# Side-chain swaps in a minibinder for ribosomal protein uL14

Target, large ribosomal subunit protein uL14: MSKRGRGGSAGGKFRISLGLPVGAVINCADNTGAKNLYVIAVHGIKGRLNRLPAAGVGDMFVATVKKGKPELRKKVMPAVVIRQRKPFRRKDGVFIYFEDNAGVIVNNKGEMKGSAITGPVAKECADLWPRIASNASSVA

Starting binder, 65 residues: EPFWELSEEELVRILLENFYYWEKNVEDGEEVERYARALLEEFEEIGDENGEAFREVVEEFLEKQ

Here is the predicted structure of the unmutated complex.
Amino acid sequence: MSKRGRGGSAGGKFRISLGLPVGAVINCADNTGAKNLYVIAVHGIKGRLNRLPAAGVGDMFVATVKKGKPELRKKVMPAVVIRQRKPFRRKDGVFIYFEDNAGVIVNNKGEMKGSAITGPVAKECADLWPRIASNASSVA
Amino acid sequence: EPFWELSEEELVRILLENFYYWEKNVEDGEEVERYARALLEEFEEIGDENGEAFREVVEEFLEKQ
């Protein structure tokens, strides 16, 4: 049956473990002047979990900045997860995790506010977000 | 021209989607209330200029609990 998660790679994202519940504080990996991002809500909630809404690599979320430039700390901005510590399974069966949880600030069109990204970008994120991929120094 | 800020209308919509998804999927209202209160604290730290309507949405939701 179609709901069994055979969602295609093209129009749909392969389902992964979500490492970033609302309330999480993660690194900001772009060069906007934000040091961290606080997850206040997740865009496009999927699935049914008896838990807080959560985001994983490649998901867009709504963020505030708790550390960074003062002008950024007064704003609520969309962001995208580029790395997560929580291990997740890829289509080939390999489990992967990153050393940190990180995101980058975007507009609602997916264009980055910054121009550079520190550290690797998960392939799941780079595949979904061309503007993020173009600013990535590496893709893992 | 690219925007880097989310409109207040879009933020309210996303926040409501998160609250209503939780209400339907979380049996314990205390967890939803804790999330809502954490949001109020966050918005208090960043000031009213970014979310008076946002605060009103969260406060209205808390009244239903």
């Amino acid at each position: 049956m179609s709901k069994r998660g055979r969602g295609g790679s093209a129009g749909g994202k392969f389902r992964i473990s979500l490492g970033l519940p609302v309330g999480a504080v993660i690194n900001c990996a772009d060069n906007t002047g934000a040091k961290n991002l606080y997850v206040i809500a997740v865009h496009g909630i999927k699935g049914r979990l008896n838990r807080l809404p959560a985001a994983g690599v490649g998901d867009m979320f709504v963020a505030t900045v708790k550390k960074g430039k003062p002008e950024l700390r007064k704003k609520v901005m969309p962001a995208v997860v580029i790395r997560q510590r929580k291990p997740f399974r890829r289509k080939d069966g390999v489990f992967i995790y990153f050393e940190d949880n990180a995101g980058v600030i975007v507009n609602n069109k997916g264009e980055m506010k910054g121009s550079a990204i520190t550290g690797p970008v998960a392939k799941e994120c780079a595949d979904l977000w061309p503007r993020i991929a173009s600013n990535a120094s590496s893709v893992a | 021209e690219p925007f880097w800020e989310l409109s207040e209308e879009e933020l309210v919509r996303i926040l409501l989607e998160n609250f209503y998804y939780w209400e339907k999927n979380v049996e314990d209202g205390e967890e939803v209330e804790r999330y809502a209160r954490a949001l109020l604290e966050e918005f208090e730290e960043i000031g009213d200029e970014n979310g008076e309507a946002f605060r009103e949405v969260v406060e209205e939701f808390l009244e239903k609990q």

The target site includes a largely nonpolar strand surface (Ile40, Ala41, Val62, Pro78), a loop running from His43 to Pro53, and basic residues such as Lys66, Lys74 and Lys75. Nothing here is measured; every structure and outcome is computed.

Each mutant is built on and compared with the baseline, the best design so far. Swapped residues always belong to the binder.

## 1. Positions 6, 22 and 39

The starting design has no reliable placement on the target. Statement: methionine in place of Leu6, phenylalanine in place of Trp22 and isoleucine in place of Leu39 would impair recognition. True?

Result: Not true; predicted recognition improves, and this becomes the baseline. Met6 rests on target Val62 and Pro78, Phe22 on target Leu52 and Pro53, and Ile39 on target Ile40. Better nonpolar fit is plausible, though no single swap can be credited.

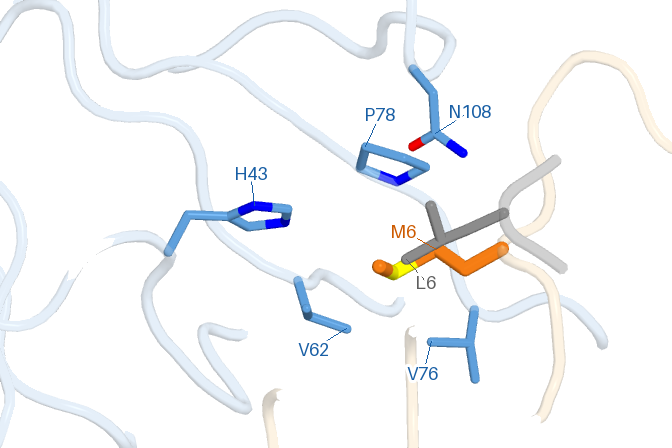
Methionine (orange) in place of Leu6 (gray), with target residues including Val62 and Pro78 (blue). The close-ups each come from a single predicted structure, whose polar contacts are dashed; some don't hold up in repeat predictions, and the text doesn't count them.

## 2. Positions 11 and 17

Leu11 lies against target Val62 and Val76, while Glu17 grazes target Ile45. How does binding shift, if at all, with lysine in place of Leu11 and alanine in place of Glu17?

Result: Predicted binding shifts sharply downward, and no dependable pose remains. Burying a charge against valines is the likelier cause.

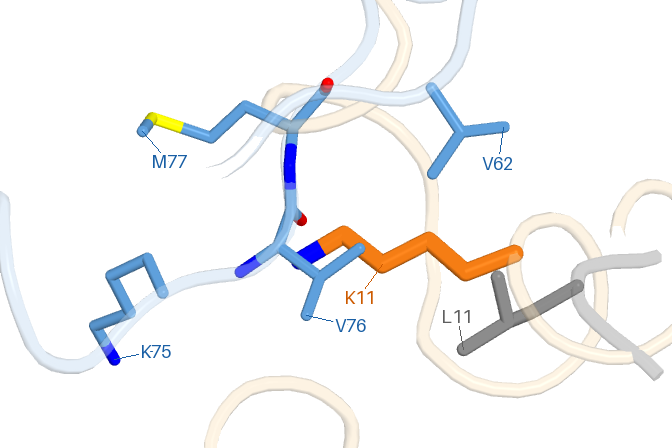
Lysine in place of Leu11, overlaid on the baseline pose, with target Val62 and Val76.

## 3. Positions 21 and 39

Tyr21 touches target Ile45, Gly47 and Pro53 and hydrogen-bonds to the target's Arg48 backbone; Ile39 meets target Ile40. Do arginine in place of Tyr21 and valine in place of Ile39 make the binder stickier?

Result: No, it is predicted to be about equally sticky, so the baseline stands. Arg21 lies along target Ile45 and Gly47, bonding to the former's backbone. Val39 loses contact, but binder Glu27 gains a backbone hydrogen bond to target Asn50. Gains may offset losses.

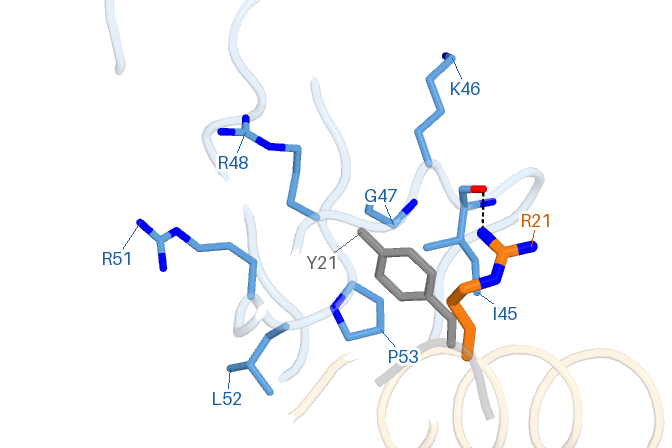
Arginine in place of Tyr21, with target Ile45, Gly47 and Arg48.

## 4. Positions 6 and 21

Met6 covers target Val62 and Pro78, and Tyr21 holds the target loop. Is binding preserved with aspartate in place of Met6 and arginine in place of Tyr21?

Result: Yes, predicted binding is essentially preserved; neither swap is kept. Asp6 disengages and binder Trp4 leaves target Val106, but Arg21 retains the bond to the target's Arg48 backbone. A long hydrogen-bond donor apparently can replace tyrosine here.

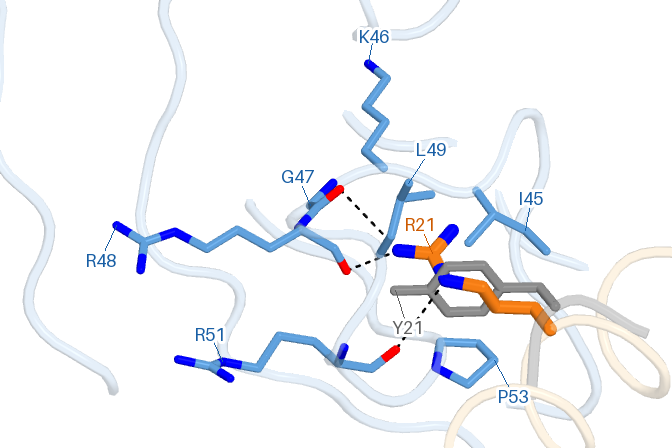
Arginine in place of Tyr21, with target Ile45, Arg48 and Pro53.

## 5. Positions 10 and 42

Glu10 brushes target His43. Glu42 leans on target Tyr38, hydrogen-bonds to target Thr64 and forms a salt bridge with target Lys66. Would serine in place of Glu10 and tyrosine in place of Glu42 be worth keeping?

Result: No, predicted binding declines steeply, and placement becomes uncertain. Losing the salt bridge to a bulky, neutral ring probably matters most.

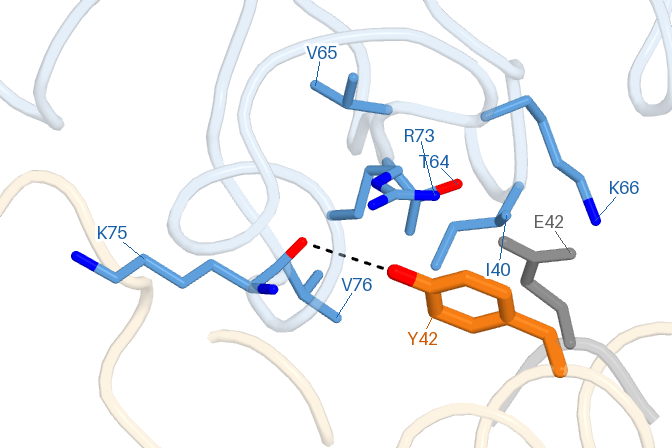
Tyrosine in place of Glu42, with target Thr64 and Lys66.

## 6. Positions 18 and 42

Asn18 nestles among target Ala41, Ile45 and Pro53, hydrogen-bonding to the target's Val42 backbone; Glu42 pairs with target Lys66. Do leucine in place of Asn18 and methionine in place of Glu42 reduce affinity?

Result: Yes, computed affinity falls greatly, without a credible pose. Both replacements roughly preserve size, suggesting that the lost polar bonds matter at one or both positions.

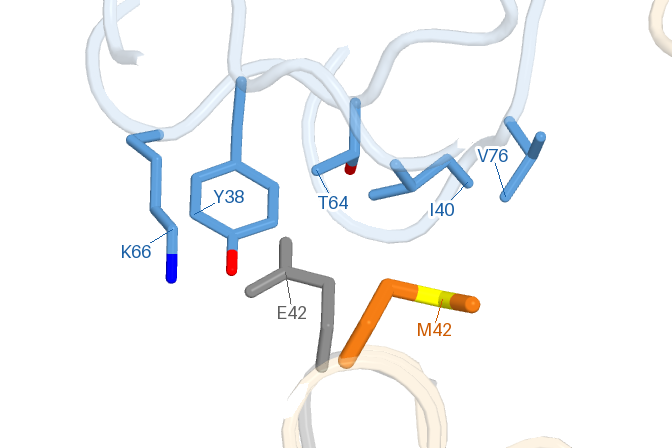
Methionine in place of Glu42, with target Tyr38, Thr64 and Lys66.

## 7. Positions 11 and 38

Leu11 contacts target Val62 and Val76; Ala38 just reaches target Tyr38. Statement: arginine in place of Leu11 and serine in place of Ala38 would impair recognition. True?

Result: True, predicted recognition is impaired, and the pose is unresolved. Like lysine, arginine probably suits this nonpolar patch poorly.

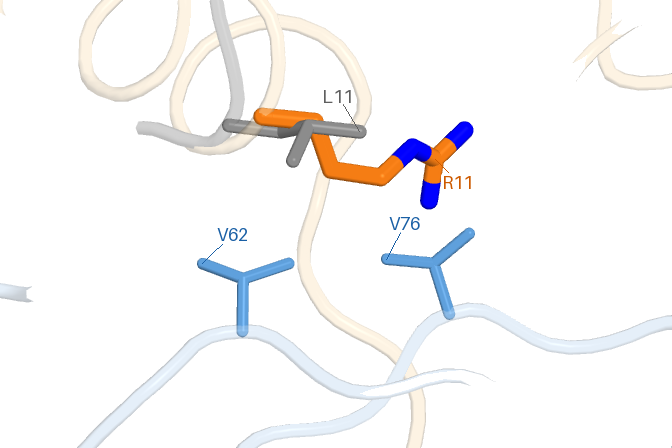
Arginine in place of Leu11, with target Val62 and Val76.

## 8. Positions 26, 47 and 61

Val26 skims target Asn50; Gly47 and Phe61 make no lasting contact. How does binding shift with methionine in place of Val26, glutamate in place of Gly47 and tryptophan in place of Phe61?

Result: Predicted binding shifts downward, with no trustworthy placement. The contacts do not explain this; the binder's own fold may be disturbed.

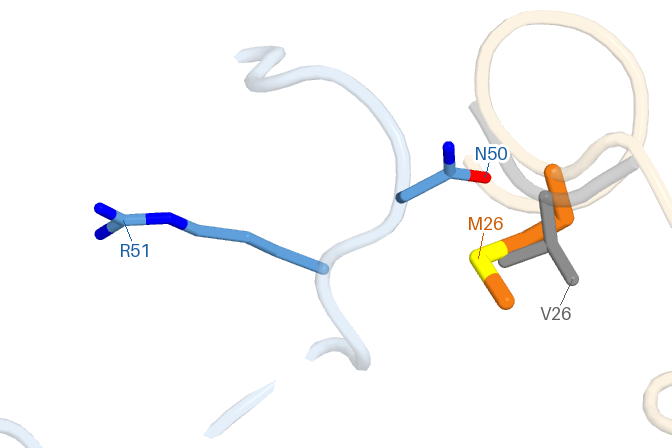
Methionine in place of Val26, with target Asn50 and Arg51.

## 9. Positions 4 and 43

Trp4 sits on target Val106 and Lys113, and Phe43 on target Ile40 and Val76. Do proline in place of Trp4 and leucine in place of Phe43 make the binder stickier?

Result: Yes, it is predicted to be stickier and becomes the baseline. Both new residues touch the target only lightly. Binder Phe3 now reaches target Lys109, Gly110 and Trp129, while Met6 moves to target His43, Met60 and Asn108. The gain may come from this resettling of the binder's N-terminal loop.

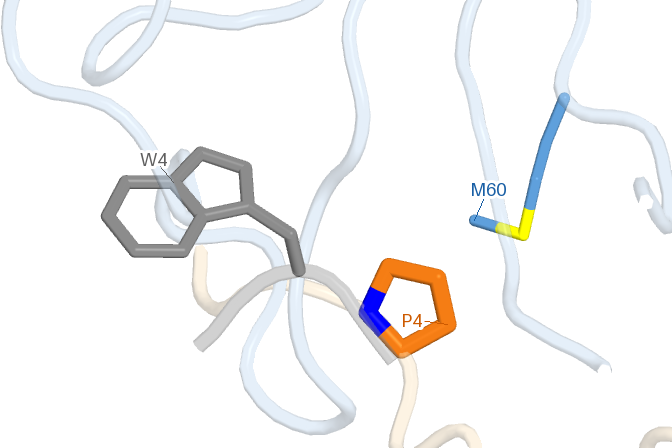
Proline in place of Trp4, with target Met60 and the old binder overlaid on the new pose.

## 10. Positions 21 and 42

Tyr21 bonds to the target's Arg48 backbone, and Glu42 to target Thr64 and Lys66. Is binding preserved with phenylalanine in place of Tyr21 and aspartate in place of Glu42?

Result: No, predicted binding is greatly reduced, and no clear pose emerges. Phenylalanine lacks the hydroxyl and aspartate has less reach, so either conservative swap could break a polar contact.

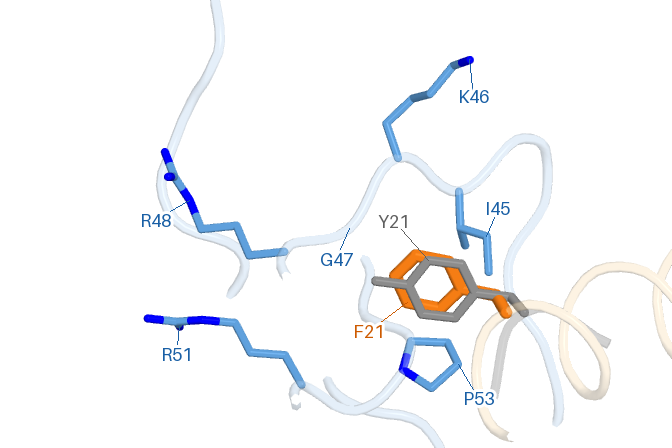
Phenylalanine in place of Tyr21, with target Ile45, Arg48 and Pro53.

## 11. Positions 5, 22 and 54

Glu5 grazes target Asn108, Phe22 covers target Leu52 and Pro53, and Phe54 meets target Val76. Do aspartate in place of Glu5, proline in place of Phe22 and asparagine in place of Phe54 reduce affinity?

Result: Yes, modelled affinity drops steeply, leaving the pose in doubt. Removing the aromatic rings probably costs packing, and proline may distort the first helix.

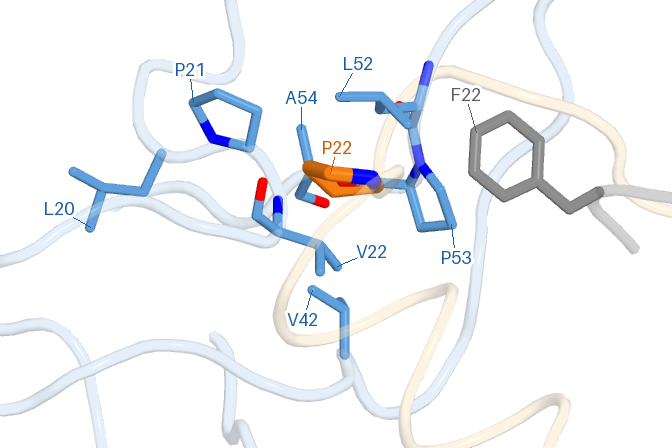
Proline in place of Phe22, overlaid on the baseline pose, with target Leu52 and Pro53.

## 12. Positions 6, 15 and 18

Met6 touches target His43, Met60 and Asn108; Leu15 meets target Ala41; Asn18 bonds to target Val42. Would phenylalanine in place of Met6, proline in place of Leu15 and glutamine in place of Asn18 be worth keeping?

Result: No, predicted binding declines. Phe6 rests on target Met60 and Pro78, and Gln18 bonds to the target backbone at Ile40 and Val42. However, binder Tyr21 loses target Pro53 and binder Phe54 loses target Val76. Helix strain from Pro15 may outweigh the new contacts.

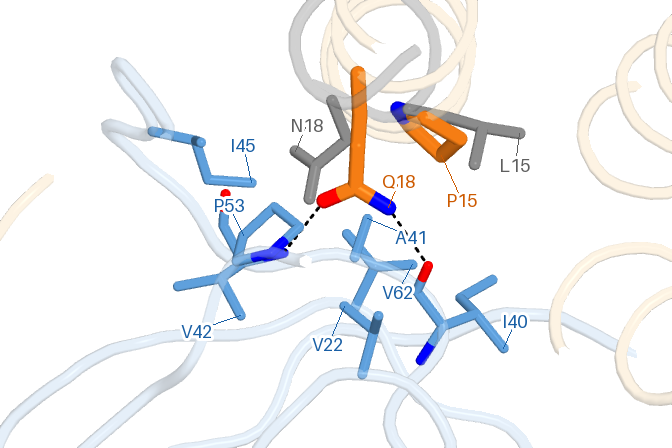
Glutamine in place of Asn18 and proline in place of Leu15, with target Ile40, Ala41 and Val42.

## 13. Positions 11 and 18

Leu11 now contacts target Val62, Met77 and Pro78; Asn18 fits beside target Ala41 and Val42. Statement: glycine in place of Leu11 and tyrosine in place of Asn18 would impair recognition. True?

Result: True, predicted recognition is severely impaired, without a settled pose. Glycine removes a nonpolar side chain, and tyrosine may be too large for asparagine's niche.

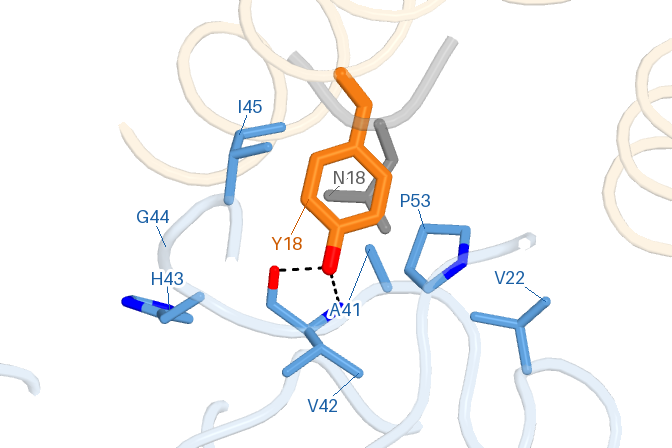
Tyrosine in place of Asn18, with target Ala41, Val42 and Ile45.

## 14. Positions 17, 27 and 43

Glu17 lightly touches target Ile45, Glu27 target Asn50, and Leu43 target Ile40 and Val76. How does binding shift with aspartate in place of Glu17, leucine in place of Glu27 and threonine in place of Leu43?

Result: Predicted binding shifts downward. Leu27 settles against target Asn50, but binder Leu11 loses target Pro78 and binder Leu15 loses target Ala41. Aspartate and threonine, both poorer helix formers, may loosen the helices.

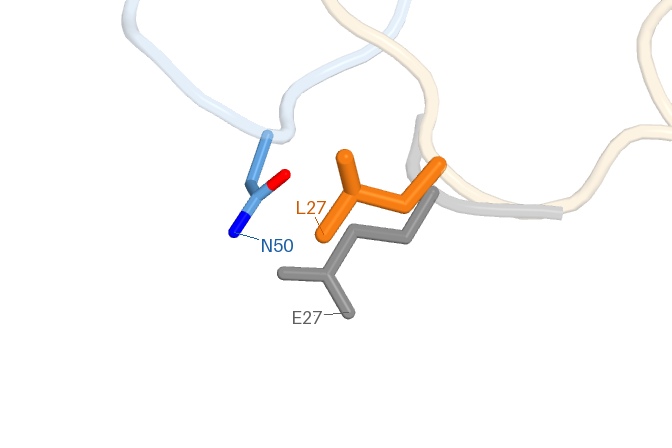
Leucine in place of Glu27, with target Asn50 and the old binder overlaid on the new pose.

## 15. Positions 18, 42 and 49

Asn18 bonds to target Val42, and Glu42 to target Thr64 and Lys66; Glu49 has no regular target partner. Do tyrosine in place of Asn18, aspartate in place of Glu42 and lysine in place of Glu49 make the binder stickier?

Result: No, it is predicted to be far less sticky and cannot be placed reliably. Disrupted polar bonds are plausible, as in mutants 10 and 13, though no swap is tested alone.

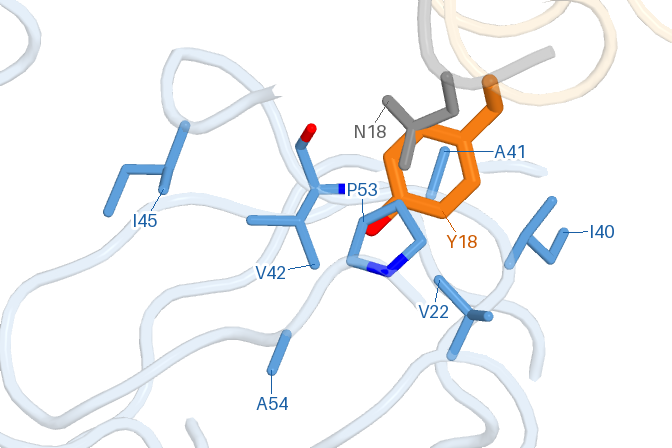
Tyrosine in place of Asn18, with target Ala41, Val42 and Pro53.

## 16. Positions 11 and 50

Leu11 lies on target Val62, Met77 and Pro78; the binder's Asn50 brushes target Lys74. Is binding preserved with arginine in place of Leu11 and histidine in place of Asn50?

Result: No, predicted binding is much reduced, with no convincing pose. Positive charge at position 11 is again the likely problem.

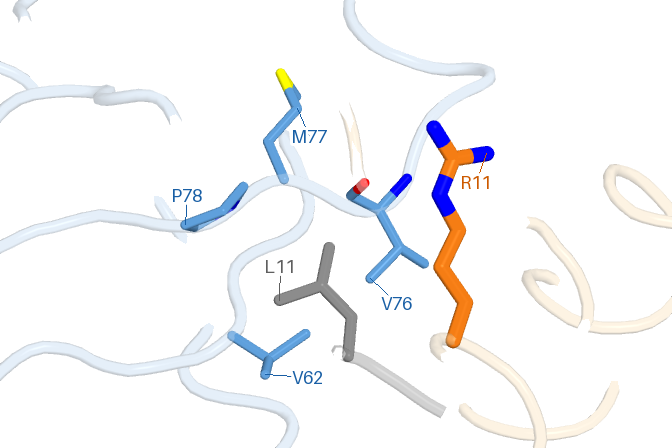
Arginine in place of Leu11, with target Val62, Met77 and Pro78.

## 17. Positions 26 and 63

Val26 only skims target Asn50, and Glu63 makes no stable contact. Do methionine in place of Val26 and arginine in place of Glu63 reduce affinity?

Result: No, computed affinity increases, giving a new baseline. Met26 lies along target Asn50 and Arg51, binder Glu27 gains a hydrogen bond to target Asn50, and binder Met6 regains target Pro78. Arg63 remains unengaged, so methionine's reach is the likelier explanation. Mutant 8, which shares Met26, may have suffered from its other swaps or its different baseline.

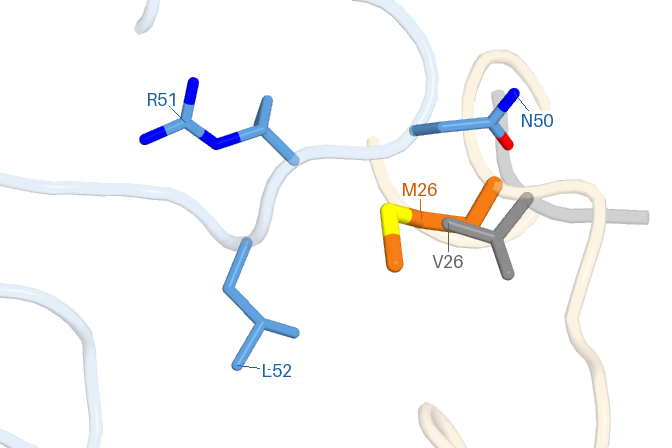
Methionine in place of Val26, with target Asn50, Arg51 and Leu52.

## 18. Positions 16, 35 and 50

Leu16 has no consistent target contact, Tyr35 touches target Val22 and Leu52, and binder Asn50 now bonds to the target's Lys74 backbone. Would glutamate in place of Leu16, arginine in place of Tyr35 and leucine in place of Asn50 be worth keeping?

Result: Yes, predicted binding improves, and all three enter the baseline. Leu50 meets target Val76, Arg35 keeps target Leu52, and Glu16 stays free. Binder Ile14 gains target Ala41, although Leu11 loses target Val62 and Met77. Covering Val76 may help, as may making position 16 polar.

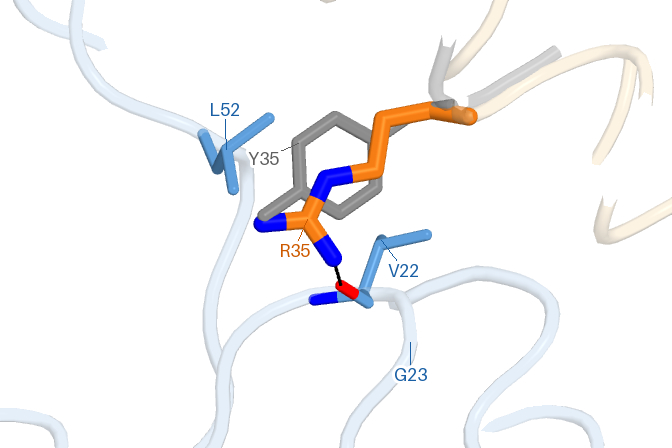
Arginine in place of Tyr35, with target Val22, Gly23 and Leu52.

## 19. Positions 17, 27 and 46

Glu17 grazes target Ile45, Glu27 hydrogen-bonds to target Asn50, and Ile46 lies across target Lys74, Lys75 and Val76. Statement: alanine in place of Glu17, phenylalanine in place of Glu27 and aspartate in place of Ile46 would impair recognition. True?

Result: True, predicted recognition is badly impaired. Phe27 touches target Leu49 and Asn50 but keeps only its backbone hydrogen bond. Asp46 scarcely reaches target Lys74, and binder Glu42 loses its bond to target Thr64. Despite the nearby lysines, position 46 seems to need nonpolar bulk more than negative charge.

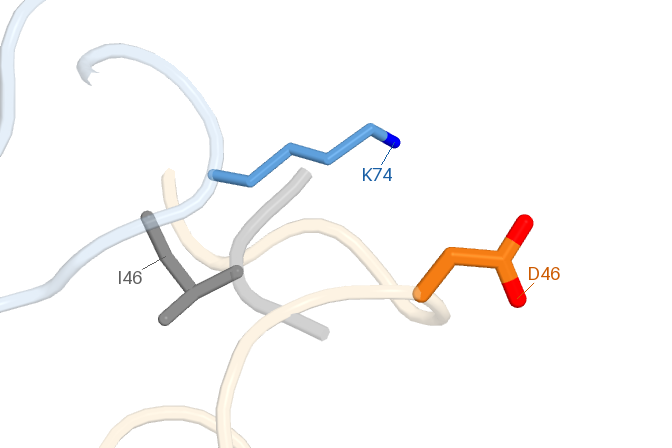
Aspartate in place of Ile46, with target Lys74 and the old binder overlaid on the new pose.

## What uL14 wants from a binder

The best design is mutant 18, which also carries the swaps of mutants 1, 9 and 17. It has a confidently modelled interface and is predicted to bind far better than the start.

Final sequence: EPFPEMSEEELVRILEENFYYFEKNMEDGEEVERRARAILEELEEIGDELGEAFREVVEEFLRKQ

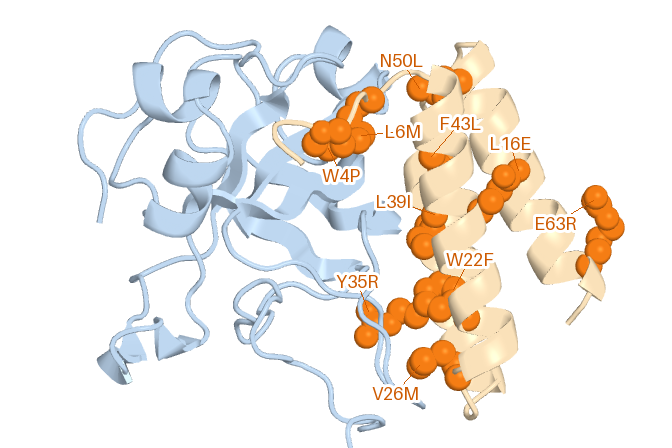
The final complex, with the target pale blue, the binder pale orange and side chains that differ from the start as orange spheres.

The predictions favor nonpolar side chains over the target's strand surface and neighboring Val76, supplied by binder Met6, Leu11, Ile14, Ile39, Ile46, Leu50 and Phe54. Binder Phe22 and Met26 cover the target loop around Leu52, while Phe3 and Pro4 rest on target Trp129.

They also favor polar groups with suitable reach: Asn18 for the target's Val42 backbone, a long donor at position 21 (tyrosine or arginine) for the target loop's backbone, Glu27 for target Asn50, and Glu42 for target Thr64 and Lys66.

Because swaps come in groups, individual warnings remain inferences. The predictions disfavor positive charge or glycine at binder position 11, a bulky ring at 18, a shorter or neutral residue at 42, aspartate at 46, and proline within the first helix.